# Changes to a minibinder against AmpE

The site on the beta-lactamase regulator AmpE, from Enterobacterales, posed a problem of fitting a mostly nonpolar, uneven surface. Its helices set bulky tryptophans and aliphatic side chains beside glycines and alanines, while a short loop and an arginine offered polar partners. A binder had to follow that relief without stranding polar groups in it.

Target sequence: MENRSDNVTESDDLPLRLLRQTLASWRFILLFIAPPMAWTLLTVAPGPARALIALWCGAAGFGCWRLWLDARYFALIDEQNNRRAGEALAEIWQREQLASLSLTQRQQGALRQLRRTMYATAALWLTWLAMLWLS

Starting minibinder sequence: SERLHVYHAAIVYTTVVADVVVIDARRLGLSDDAIEEAEAVARTAQTTVVDAVLSPDATEESVVRTATETIRALLEYRRELRRRRRRQ

The binder's first helix lay along the site, and its second reached the area around target L41 and P46. All structures and effects on binding were computational judgments of a modelled interface, and none was measured. Each variant was made from, and compared with, the best design so far.

## I11V and V16T

The I11V/V16T variant was predicted to be a worse binder than the starting design. On the first helix, binder I11 had grazed target M37, and V16 had rested against target A54 and L55. The variant could not be placed reliably. Threonine may have brought an unwelcome hydroxyl to a nonpolar patch, but the changes were not separated.

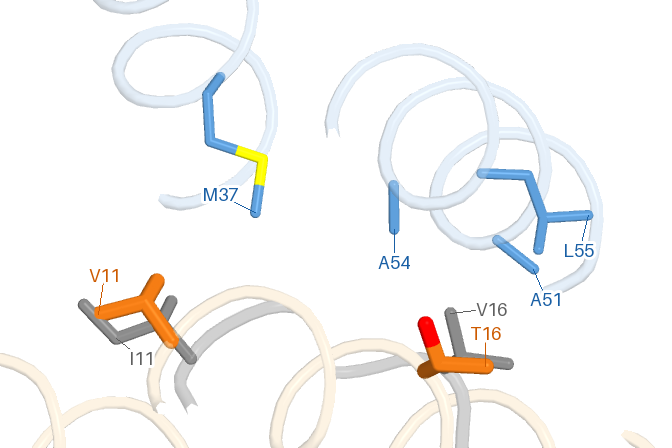
I11V and V16T near target M37, A51, A54 and L55, with old side chains in gray, new ones in orange and target residues in blue. Only one of the repeated predictions is pictured each time, with dashes for its possible hydrogen bonds; the text follows the consensus of the predictions, so the two can differ.

## A42K

The A42K variant was dropped, with weaker predicted binding. Binder A42, on the second helix, had sat against target P46, and the variant had no dependable pose. A long, charged lysine probably fitted poorly where a methyl group had met the proline ring.

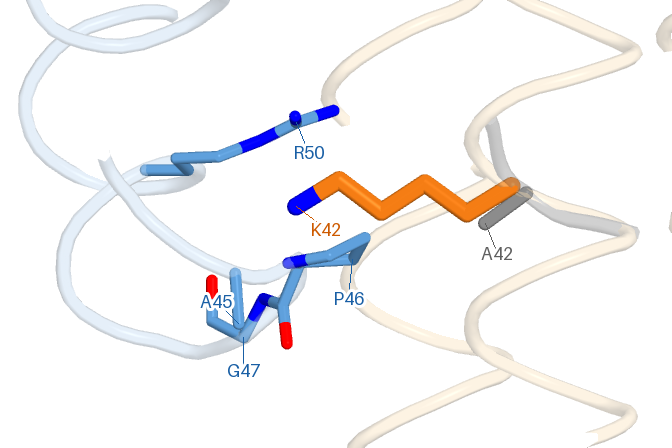
A42K, laid onto the earlier pose, near target P46 and R50.

## H5F

Predicted binding after H5F was better than that of the starting design, and the change was carried forward. Binder F5, early in the first helix, touched target W26, C64, W65 and W68, just as histidine had. With the partners unchanged, the gain plausibly came from a larger, less polar ring among the tryptophans.

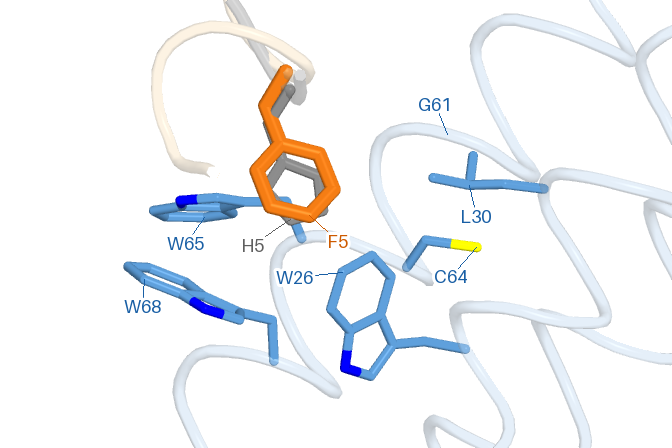
H5F with target W26, C64, W65 and W68.

## H8F

With H8F, the binder's predicted affinity fell. Binder H8, a turn further along, had touched target C57 and G61 and hydrogen-bonded to the C57 backbone. Phenylalanine kept those neighbors and added target I33 and M37, but could not form the bond. Binder V12 also lost target C57 and G58. The new contacts, including some elsewhere, apparently did not repay these losses.

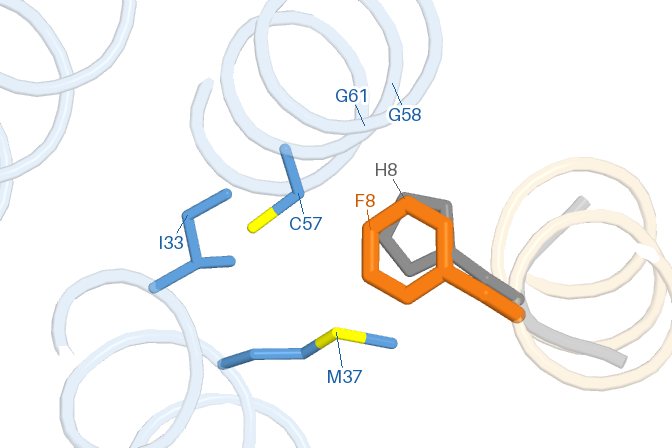
H8F with target I33, M37, C57 and G61.

## Y13G and V16L

The Y13G/V16L complex was predicted to bind more tightly than the best design so far, and both changes were kept. Binder position 13 had no persistent target contact before or after. L16 retained target A54 and L55 and also reached A51, suggesting that the longer side chain covered this patch better, though it was never tested alone. Elsewhere, binder Q46 gained a hydrogen bond to target R50, and V12 lost target G58.

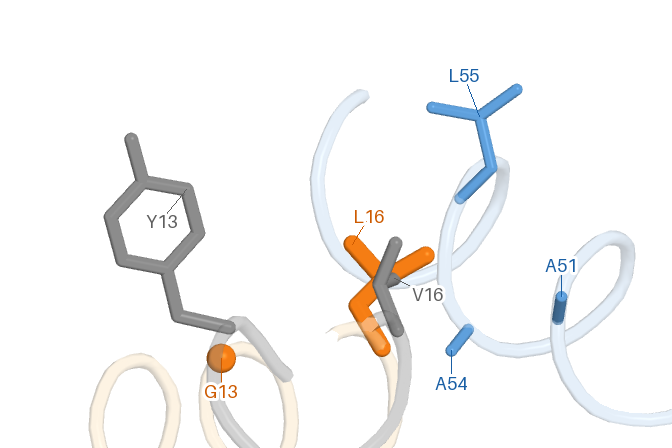
Y13G and V16L near target A51, A54 and L55.

## E39Q

The E39Q variant was predicted to bind as well as the best design so far and was not adopted. Binder E39, on the second helix, had only brushed target P46, whereas the glutamine amide hydrogen-bonded to its backbone. At the interface's edge, that bond may have been worth little more than one to water.

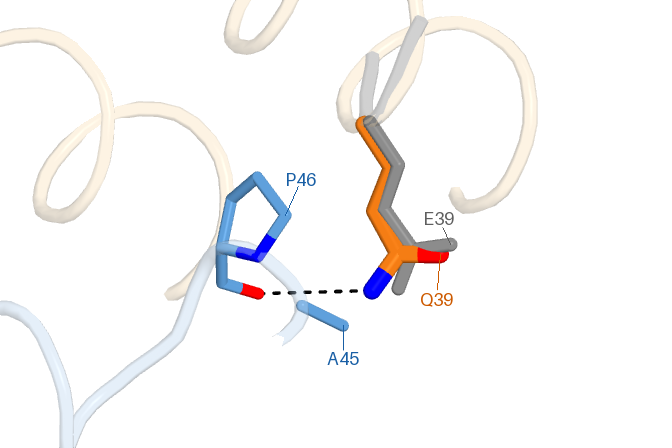
E39Q with target A45 and P46.

## E2F and D19L

The E2F/D19L variant was discarded, with far weaker predicted binding. Binder E2 had leaned on target W68. D19, later in the first helix, had nestled among target P46, G47, R50 and A51, forming a salt bridge with R50 and hydrogen bonds to the G47 and A51 backbone. The variant had no reliable pose. Leucine could supply none of those polar interactions, a likely cause, although E2F may have contributed.

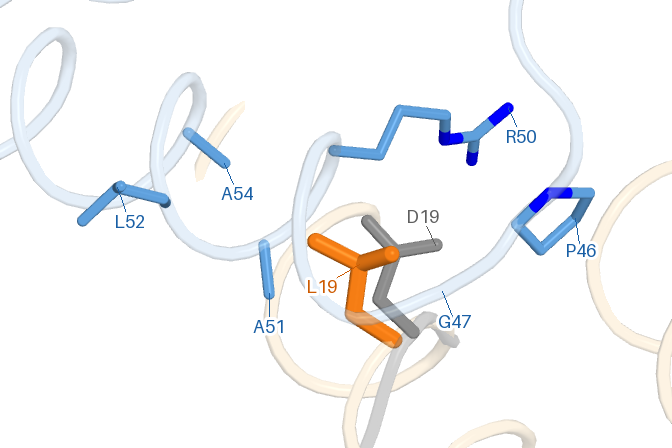
D19L, laid onto the earlier pose, near target P46, G47, R50 and A51.

## D19E

Predicted binding after D19E was far worse than that of the best design so far. Glutamate preserved the charge that had paired with target R50, yet no convincing complex emerged. Its extra methylene probably pushed the carboxylate out of register with the target backbone.

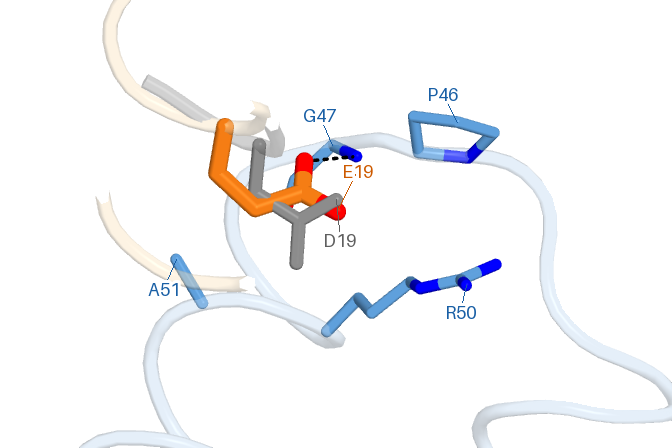
D19E with target P46, G47, R50 and A51.

## D19Y

When the binder took D19Y, its computed affinity fell sharply. The variant's position on the target was uncertain. Tyrosine can hydrogen-bond, but its bulky, neutral ring seemed a poor replacement for a compact anion beside target G47 and R50.

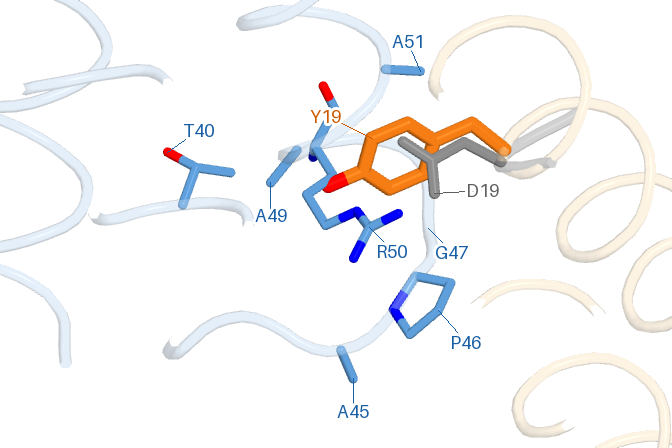
D19Y, laid onto the earlier pose, near target P46, G47, R50 and A51.

## D19R

The D19R complex was predicted to bind far less tightly than the best design so far. Again no pose was trustworthy. Arginine would have brought positive charge toward target R50. Together, the replacements suggested that binder position 19 needed both aspartate's charge and its short reach.

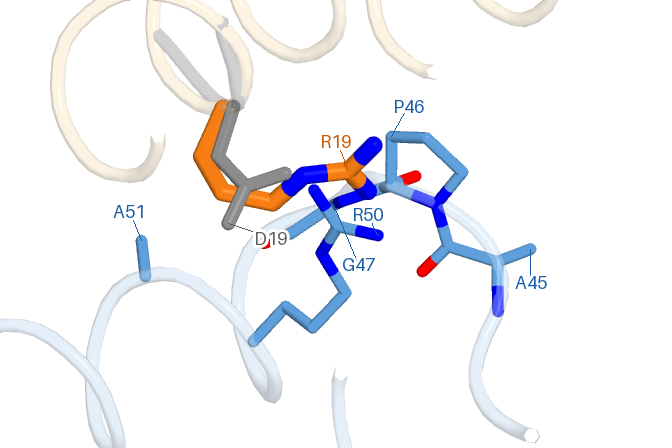
D19R, laid onto the earlier pose, near target P46, G47 and R50.

## Q46W

The Q46W variant was a worse predicted binder than the best design so far. On the second helix, binder position 46 traded its hydrogen bond with target R50 for contact with target L41. The first helix's contacts shifted too: binder H8 and I11 gained target M37 while T15 lost it, and H8 and D19 lost target G61 and G47, respectively. The indole may have both cost a polar link and disturbed the fit.

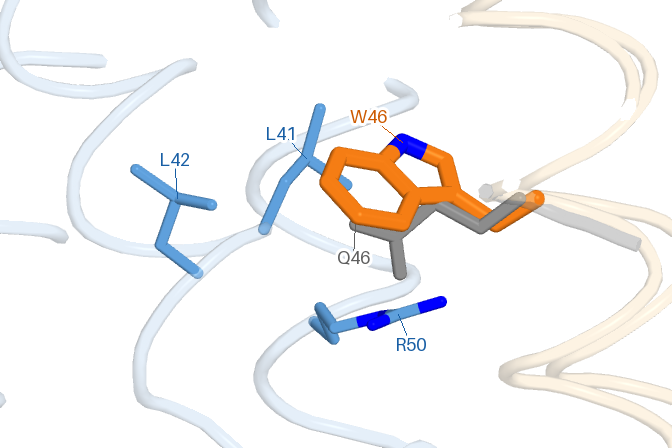
Q46W with target L41, L42 and R50.

## F5V and R43V

The F5V/R43V variant was rejected, with much weaker predicted binding. Binder V5 still touched target W26 and W65 but no longer reached C64 or W68. Binder L4 also lost target L30, and H8 lost target G61. On the second helix, V43 met target P46 as arginine had. An underfilled tryptophan cluster was the likelier explanation, but neither change was isolated.

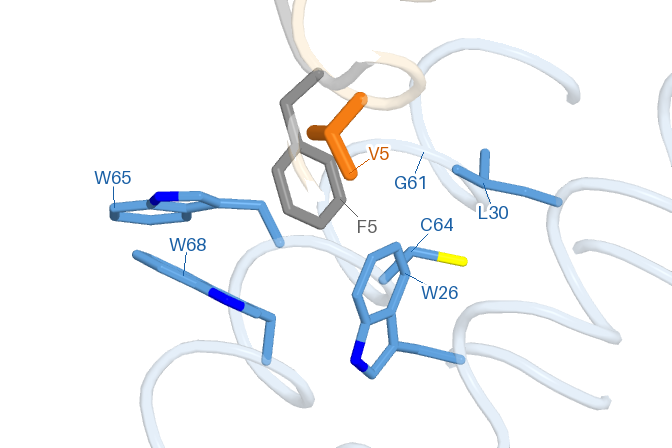
F5V with target W26, C64, W65 and W68.

## V12F

Predicted binding after V12F was far poorer than that of the best design so far. Binder V12, midway along the first helix, had touched target A54. Phenylalanine added target M37 and C57, but binder T15 lost M37 and L16 lost A54. The ring appeared to crowd out its neighbors where the helices ran close.

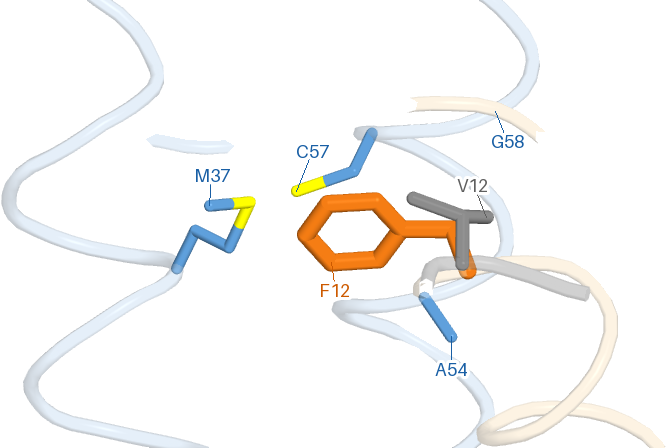
V12F with target M37, A54 and C57.

## V12N and L16R

With V12N and L16R, predicted affinity dropped steeply. Both original binder residues had faced nonpolar surface, V12 at target A54 and L16 at target A51, A54 and L55. The variant found no credible pose. Burying an amide and a charge there was probably costly, though their separate effects were unknown.

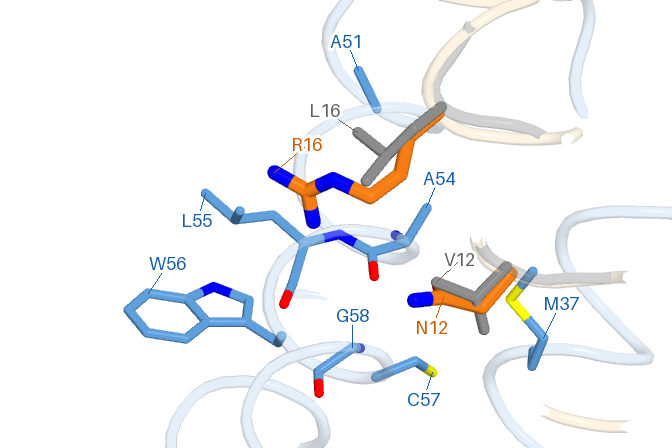
V12N and L16R, laid onto the earlier pose, near target A51, A54 and L55.

## H8K

The H8K complex was predicted to bind much less tightly than the best design so far. Binder K8 kept only target L30, giving up target C57, its backbone hydrogen bond and G61. Binder L4 lost target L30 as well. Considered with H8F, this suggested that histidine suited the spot by combining a compact ring with a well-placed hydrogen bond.

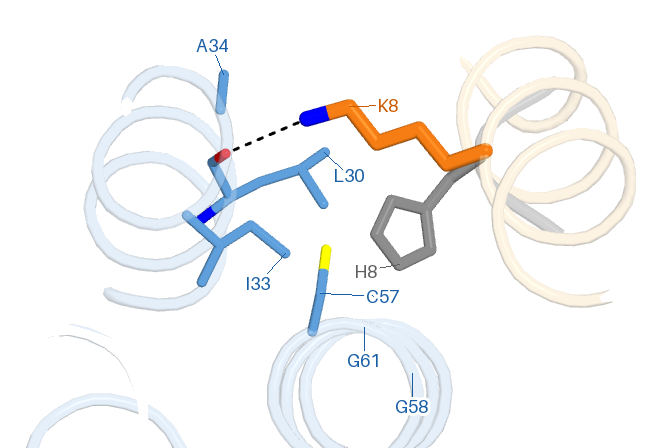
H8K with target L30, C57 and G61.

## Q46D

The Q46D variant was predicted to be a better binder than the best design so far, and the change was retained. Binder D46 replaced glutamine's hydrogen bond to target R50 with a salt bridge and also touched target L41. Tryptophan had reached L41 too, so the benefit probably came from giving R50 a second carboxylate alongside binder D19.

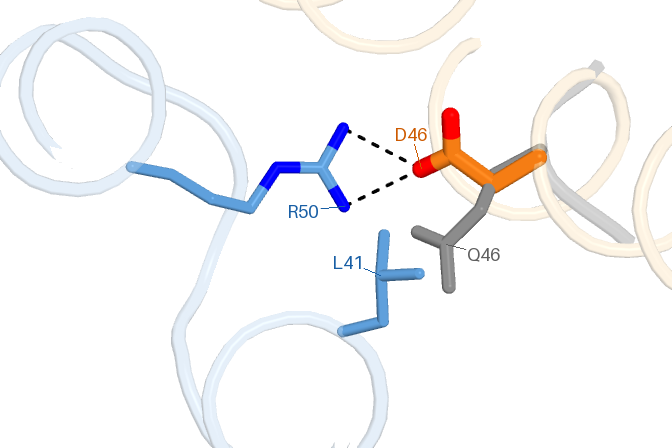
Q46D with target L41 and R50.

## R26M

The R26M variant brought no predicted gain or loss and was set aside. Binder R26, late in the first helix, had made no lasting target contact, and methionine only skimmed target P48. Binder V22 gained target G47 while T15 lost target L41. The position seemed too peripheral to matter much.

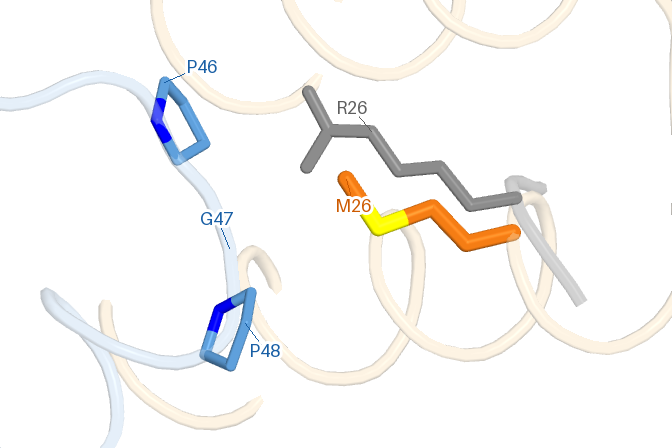
R26M near target P46, G47 and P48.

## F5H and R27A

Predicted binding after F5H and R27A was worse than that of the best design so far. Binder H5 still touched target W26, C64, W65 and W68, and binder position 27 stayed clear of the target with either side chain. The result agreed with the earlier preference for phenylalanine, although an effect of R27A could not be excluded.

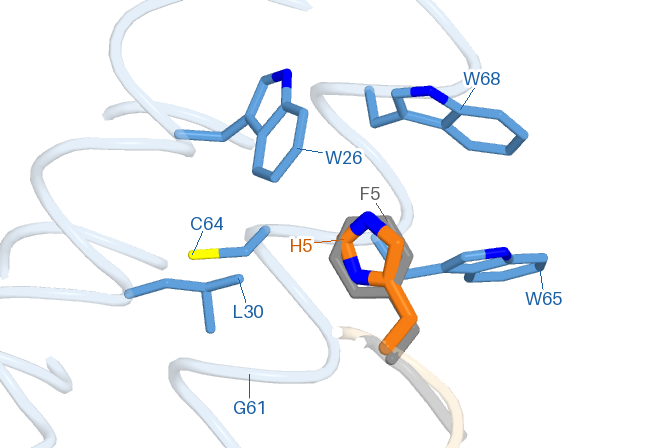
F5H with target W26, C64, W65 and W68.

## S1W

With S1W, computed affinity fell a long way. Binder S1, just ahead of the first helix, had lightly touched target W26 and W68. Tryptophan lay against target W26 and R27 instead. These contacts did not explain so large a loss.

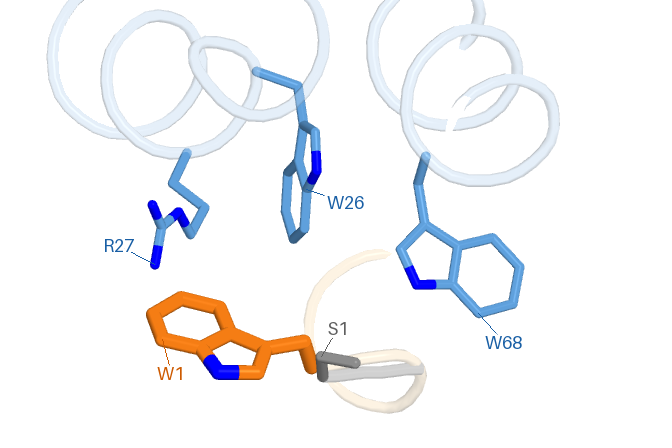
S1W with target W26, R27 and W68.

## The resulting design

The best design overall carried H5F, Y13G, V16L and Q46D. It was predicted to bind far better than the start, with a confidently modelled interface.

Final sequence: SERLFVYHAAIVGTTLVADVVVIDARRLGLSDDAIEEAEAVARTADTTVVDAVLSPDATEESVVRTATETIRALLEYRRELRRRRRRQ

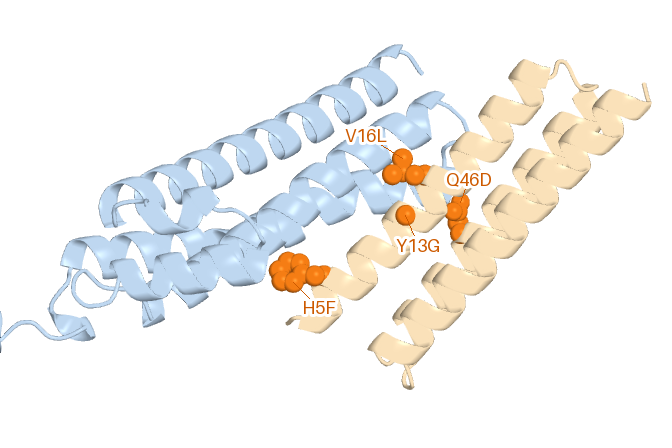
The whole final complex, with the target pale blue, the binder pale orange and the changed side chains as orange spheres.

## What AmpE wants from a binder

The predictions favored a helix with distinct chemistry along its length. Binder position 5 did best with a nonpolar aromatic ring among target W26, W65 and W68, and position 8 with a histidine bonded to the target C57 backbone. Position 12 suited a small nonpolar side chain against target A54. Leucine at 16 covered target A51, A54 and L55, though its support came from a paired change.

Around target R50, the predictions favored aspartates at binder positions 19 and 46, and even glutamate could not substitute at 19. They argued against bulky rings at binder positions 1, 12 and 46, lysine at 8 or 42, and, less certainly, polar side chains at 12 and 16. Extra contacts that displaced existing ones or sacrificed a hydrogen bond were generally not rewarded.